# Substitutions in a minibinder against a NIP7 protein

The target is the 60S ribosome subunit biogenesis protein NIP7 pre-PUA domain-containing protein.

Target sequence: MKRIKSRDVYAMLEYYGIKKRINAIFFVTEGGKVFMIPEYIDIPAKIYSVGLCIGKIEKEGFRFTIEGAQIFYNLATKQILELNDEQLYDWVRGINTKVNVKDGYYILKYKDDIVGGGKVKNGVLWNFVKKNRRIKKL

Starting binder: ESELMKKIFAYAKQLVGENAKKIKTEDDIFEVANELLEKVVEKYGKELTIIDMIRARLILIEAGTKILR

Co-folded model of the target and the binder:
């Protein structure tokens, strides 16, 4: 894991219309996972936190985790995809779902709730939610 | 938001706050959220739709993100 310049992170985030910055520093793994640590002081990080994974650098773009989407949604102005009831239900169960938007990466929302980050390809929203993060109960 | 959902969201946030020390990693957020969702369902389940339960879980996850952030 190495430090990545904030400007390089925000260059990727401009895709989502994010132009304002938060007070944080960023690290990237060899696998392209981006971690955020608050730049401010005094040890929010003294507690077991090794930083929070906000997303992953993929070949075709940057894909938010749900945590990253939750943090950055208020700064985003585009690439926001609203899910209907059926799409939300599919998503939380780890099931790919049909959408009517062009290919790209999106912050996903349902009403005022931030659902995650996903990739749309050929009319399908691809689910990257790890098995252990999926809802198991009805 | 209905008055019921406002109560559920407030309760969910309270539960996460009471269990904050269990949240050390990203995976803890989801494990704790799943555990606490059972308490939300136990208290309000007669009145919850499936979508309401999913939304409650999203609020639990968001509160957990704020703990770890």
């Amino acid at each position: 894991m190495k430090r990545i310049k904030s400007r390089d992170v925000y260059a990727m985030l401009e895709y989502y219309g994010i132009k304002k910055r938060i007070n944080a520093i960023f690290f990237v793994t060899e696998g392209g996972k981006v971690f955020m640590i608050p730049e401010y002081i005094d040890i929010p990080a003294k507690i077991y936190s090794v930083g929070l994974c906000i997303g992953k650098i993929e070949k075709e773009g940057f894909r938010f985790t749900i945590e990253g989407a939750q943090i950055f949604y208020n700064l985003a102005t585009k690439q926001i995809l609203e899910l209907n009831d059926e799409q939300l239900y599919d998503w939380v169960r780890g099931i790919n779902t049909k959408v009517n938007v062009k290919d790209g990466y999106y912050i996903l929302k349902y009403k005022d709730d931030i659902v995650g980050g996903g990739k749309v390809k050929n009319g399908v929203l691809w689910n990257f939610v790890k098995k252990n993060r999926r809802i198991k109960k009805l | 938001e209905s008055e019921l959902m406002k109560k559920i969201f407030a309760y969910a946030k309270q539960l996460v706050g009471e269990n904050a020390k269990k949240i050390k990693t990203e995976d803890d957020i989801f494990e704790v959220a799943n555990e606490l969702l059972e308490k939300v369902v136990e208290k309000y389940g007669k009145e919850l739709t499936i979508i309401d339960m999913i939304r409650a879980r999203l609020i639990l996850i968001e509160a957990g993100t704020k703990i770890l952030r």

Nothing here is measured in an assay; all structures and effects on binding are a model's predictions.

## Mutant 1

Once M to L at position 53 and T to K at position 65 are made, the predicted interaction is severely undermined. In the starting binder, M53 rests on target L138, while T65 touches target E67 and hydrogen-bonds to target Q70. The mutant cannot be placed reliably. Lysine may be too long for the threonine's site, though either substitution could be responsible.

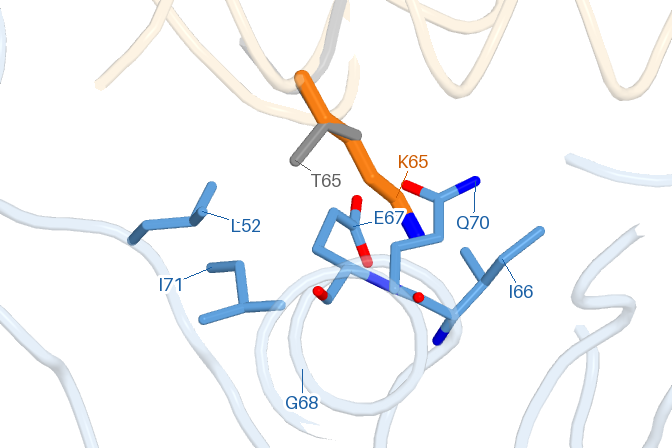
T to K at position 65, overlaid on the earlier pose, with the old side chain gray, the new one orange and target residues, including E67 and Q70, blue. The close-ups each come from a single predicted structure, whose polar contacts are dashed; the text follows the consensus of the predictions, so the two can differ.

## Mutant 2

The variant with K to N at position 24 and E to R at position 26 is predicted to bind far more weakly than the running best. Binder K24 has no lasting contact, but E26 hydrogen-bonds to the backbone of target C53. No dependable pose emerges; arginine plausibly forfeits that bond and repels target R133.

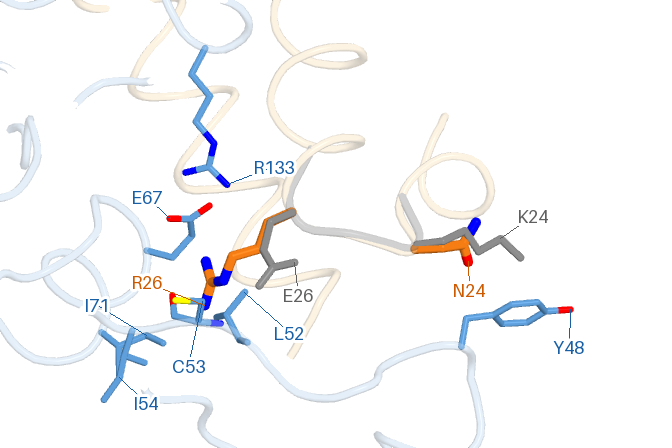
E to R at position 26 and K to N at position 24, overlaid on the earlier pose, with target L52, C53 and R133.

## Mutant 3

The binder bearing D to E at position 27 and R to M at position 69 is predicted to far outperform the running best. Position 27 loses its salt bridge with target R133, but M69 reaches target M36, P38, L52 and I71, where arginine met only I71. Covering this hydrophobic patch probably outweighs the loss, although neither substitution is tested alone. Both are carried forward.

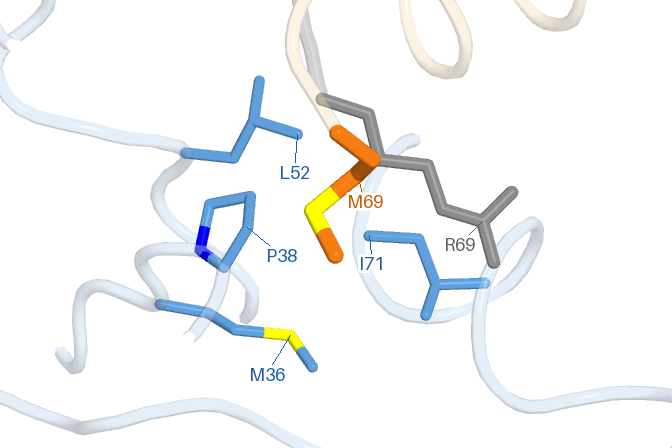
R to M at position 69, with target M36, P38, L52 and I71.

## Mutant 4

The expected effect of N to L at position 34 and L to Y at position 58 is much weaker binding. Binder N34 only grazes the target, whereas L58 sits against target V115. The mutant has no reliable pose, so crowding by the larger tyrosine remains a conjecture.

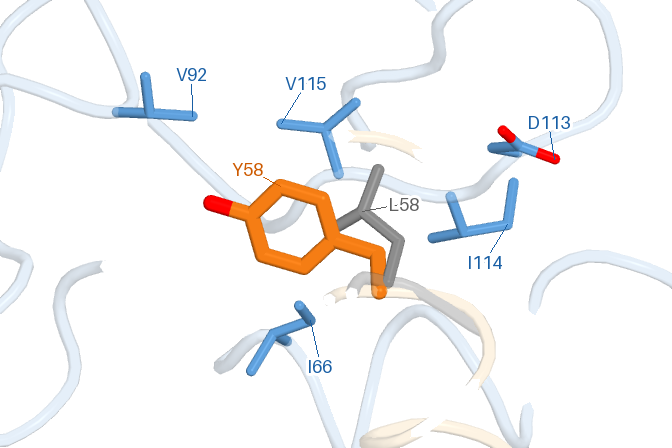
L to Y at position 58, overlaid on the earlier pose, with target I66, V92 and V115.

## Mutant 5

Once F to Q at position 30 and M to L at position 53 are made, the modelled interaction is greatly weakened. Binder F30 lies against target I66, E67 and R133; glutamine retains only R133. Position 53 has no steady contact before or after, which points toward the missing ring as the cause.

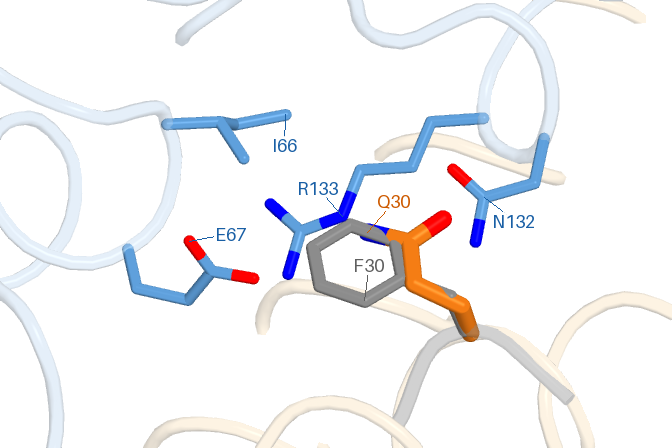
F to Q at position 30, with target I66, E67 and R133.

## Mutant 6

The variant with E to D at position 26 and F to A at position 30 is predicted to be a weaker binder than the running best. Aspartate loses the glutamate's hydrogen bond to target C53 and salt bridge with target R133, while alanine keeps none of the ring's contacts. Both side chains appear too short.

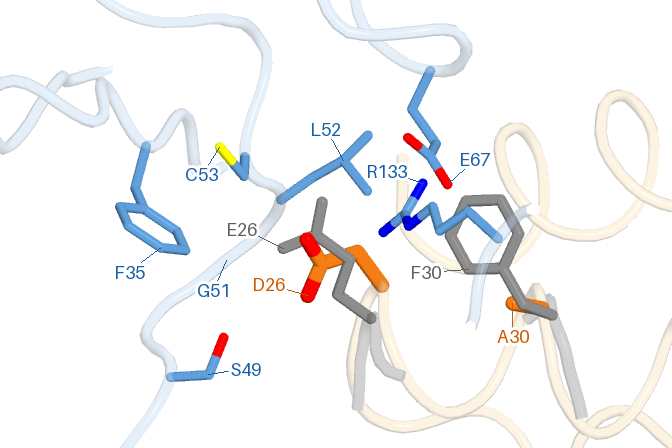
E to D at position 26 and F to A at position 30, with target C53, E67 and R133.

## Mutant 7

The binder bearing R to W at position 55 and I to H at position 61 is predicted to fall far below the running best. Binder R55 forms a salt bridge with target D113, and binder I61 touches target I66. The mutant's placement is uncertain, but tryptophan cannot supply the charge, and histidine may suit a hydrophobic neighbor poorly.

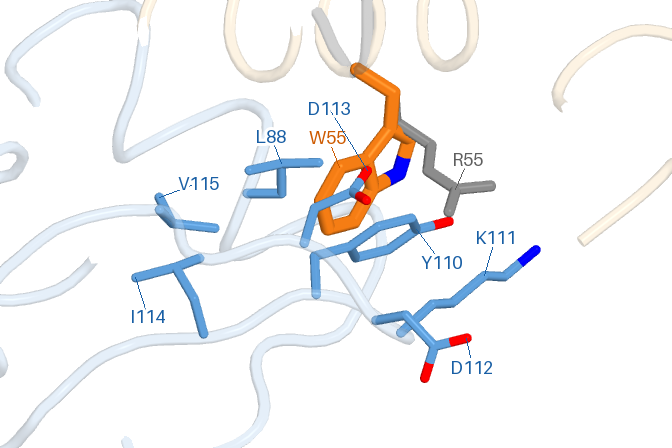
R to W at position 55, overlaid on the earlier pose, with target Y110, K111 and D113.

## Mutant 8

The expected effect of F to M at position 30 is that binding gets much weaker. Like glutamine, methionine keeps target R133 but loses target I66 and E67. This lone substitution suggests that the site needs the ring's shape as well as hydrophobicity. The contacts do not explain why the alanine-bearing mutant 6 suffers less.

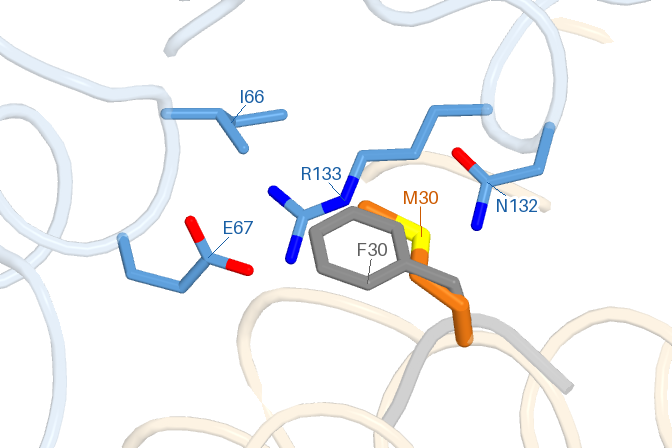
F to M at position 30, with target I66, E67 and R133.

## Mutant 9

Once I to K at position 50 and I to R at position 59 are made, the predicted interaction is strengthened. Lysine keeps the contact with target Y89 and adds target L138. Arginine forms a salt bridge with target D113, which isoleucine only brushed. Added packing and charge pairing may both contribute, and both substitutions are carried forward.

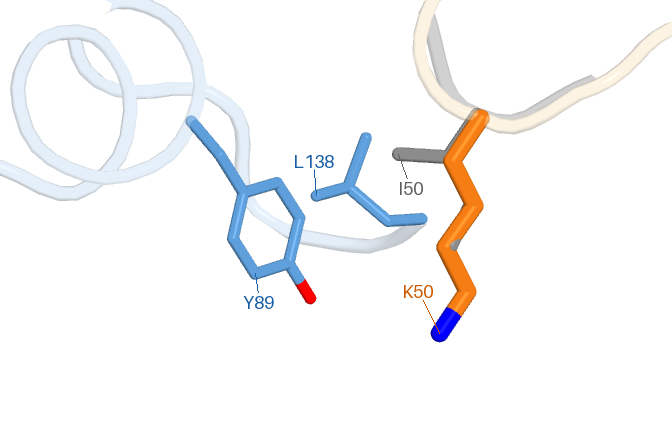
I to K at position 50, with target Y89 and L138.

## Mutant 10

The variant with L to K at position 58 and M to F at position 69 is computed to be a far weaker binder than the running best. Binder L58 contacts target V115, and binder M69 contacts target M36 and I71. Without a trustworthy mutant pose, a buried charge and an ill-fitting ring are both possible causes.

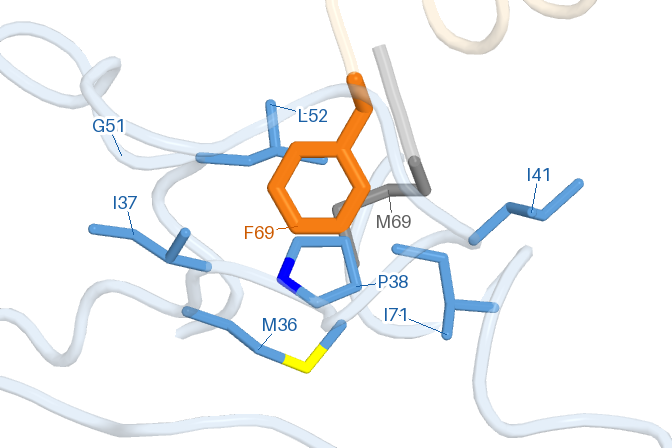
M to F at position 69, with target M36, P38, L52 and I71.

## Mutant 11

The binder bearing F to A at position 9 and L to K at position 58 is predicted to underperform the running best by a wide margin. Again no pose is convincing. Lysine's recurrence suggests that charge is unwelcome beside target V115, although removing F9, which scarcely meets the target, might disturb the binder's own fold.

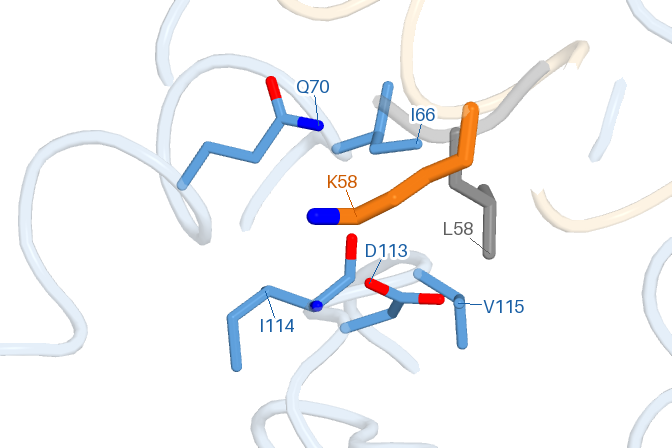
L to K at position 58, with target I66, Q70 and V115.

## Mutant 12

The expected effect of E to P at position 26 and I to F at position 61 is much weaker binding. Proline keeps target L52 but loses the bonds to target C53 and R133. The new phenylalanine touches target I66 and E67 while binder F30 loses both, suggesting that the rings compete for space.

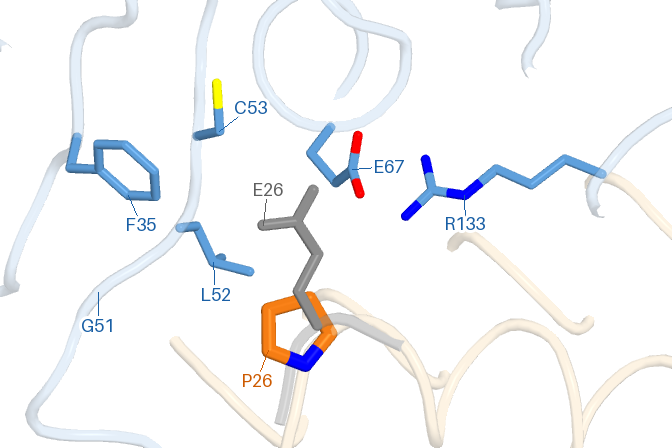
E to P at position 26, with target L52, C53 and R133.

## Mutant 13

Once R to H at position 55 and R to G at position 57 are made, the predicted interaction is sharply undermined. Histidine retains target Y110 but loses the salt bridge to target D113. Glycine gives up a hydrogen bond to the backbone of target R133 and most contact with target I135; it may also loosen the binder's third helix.

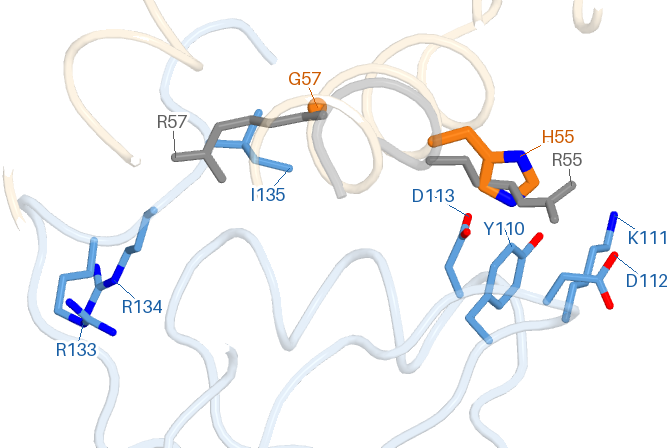
R to H at position 55 and R to G at position 57, with target Y110, D113, R133 and I135.

## Mutant 14

The variant with R to W at position 57 is predicted to be a stronger binder than the running best. Tryptophan loses the hydrogen bond to target R133 but spreads across target V92, R134 and I135, and this broader packing probably compensates. Binder N34 also gains hydrogen bonds to the backbone of target R134 and K136, though these appear in mutant 13 too. The substitution is carried forward.

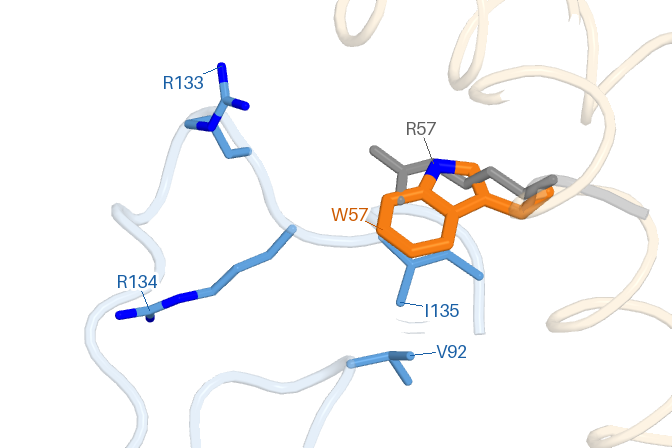
R to W at position 57, with target V92, R134 and I135.

## Mutant 15

The binder bearing E to N at position 27 and R to L at position 55 is predicted to underperform the running best. Position 27 skims target N132 either way. Leucine keeps target Y110 but loses target K111 and D113, so the missing salt bridge is again a plausible cause.

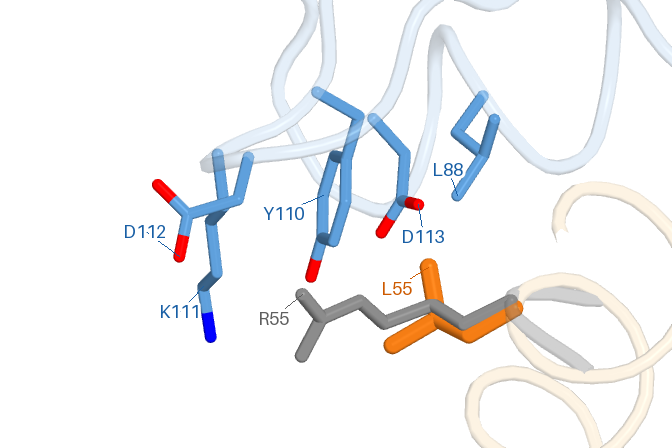
R to L at position 55, with target Y110, K111 and D113.

## Mutant 16

The expected effect of M to E at position 53 is that binding gets neither stronger nor weaker. Both side chains only brush target I135 and K137, so this position seems peripheral enough to tolerate charge. The running best keeps methionine.

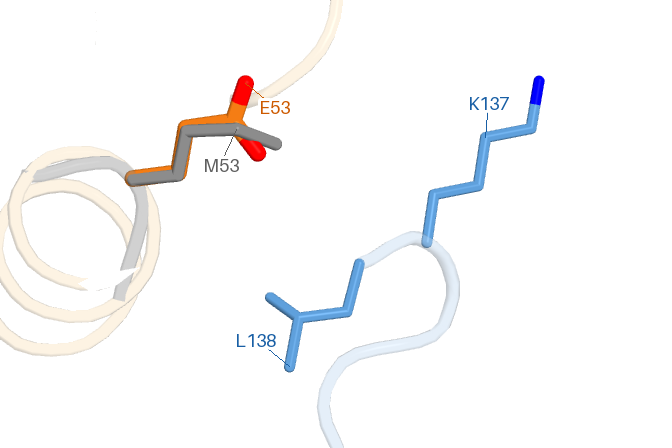
M to E at position 53, with target K137 and L138.

## Mutant 17

Once V to Y at position 41 and E to N at position 62 are made, the predicted interaction stays about as strong as in the running best. Position 41 makes no steady target contact, and asparagine meets target Q70 as glutamate does, suggesting that the charge is dispensable. Neither substitution is retained.

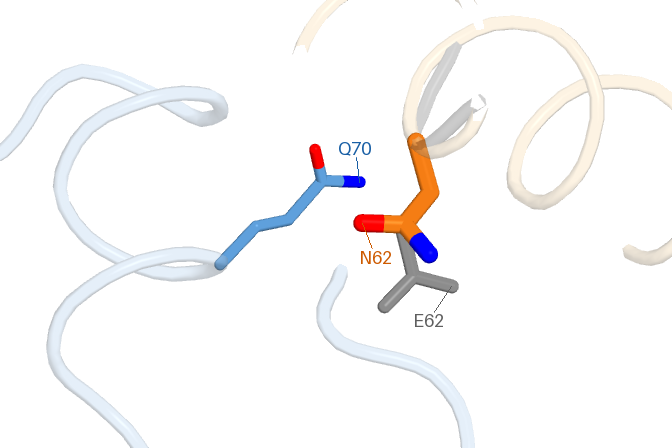
E to N at position 62, with target Q70.

## What the target wants from a binder

Mutant 14 ranks highest, with predicted binding far stronger than that of the start. It carries D to E at position 27, I to K at position 50, R to W at position 57, I to R at position 59 and R to M at position 69.

Final binder: ESELMKKIFAYAKQLVGENAKKIKTEEDIFEVANELLEKVVEKYGKELTKIDMIRAWLRLIEAGTKILM

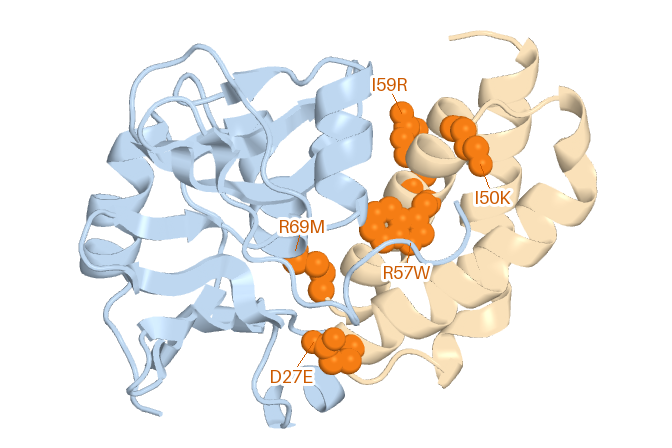
The whole final complex, with the target pale blue, the binder pale orange and side chains that differ from the start as orange spheres.

The predictions favor well-fitted hydrophobic side chains: phenylalanine at binder position 30 against target I66 and R133, tryptophan at 57 against target V92 and I135, leucine at 58 against target V115, and methionine at 69 against target M36, P38 and I71. Only the preferences at 30 and 57 rest on single substitutions. Binder I51 and I54, never varied, add packing around target L88.

Among polar residues, they favor arginines at 55 and 59 paired with target D113, glutamate at 26 reaching the backbone of target C53, threonine at 65 bonded to target Q70, and lysine at 50 against target Y89. Binder positions 41, 53 and 62 appear more permissive.

The predictions argue against removing the ring at 30 and, on the evidence of paired substitutions, against replacing binder E26 or R55, adding charge or bulk at 58, putting a ring at 61, or placing glycine at 57.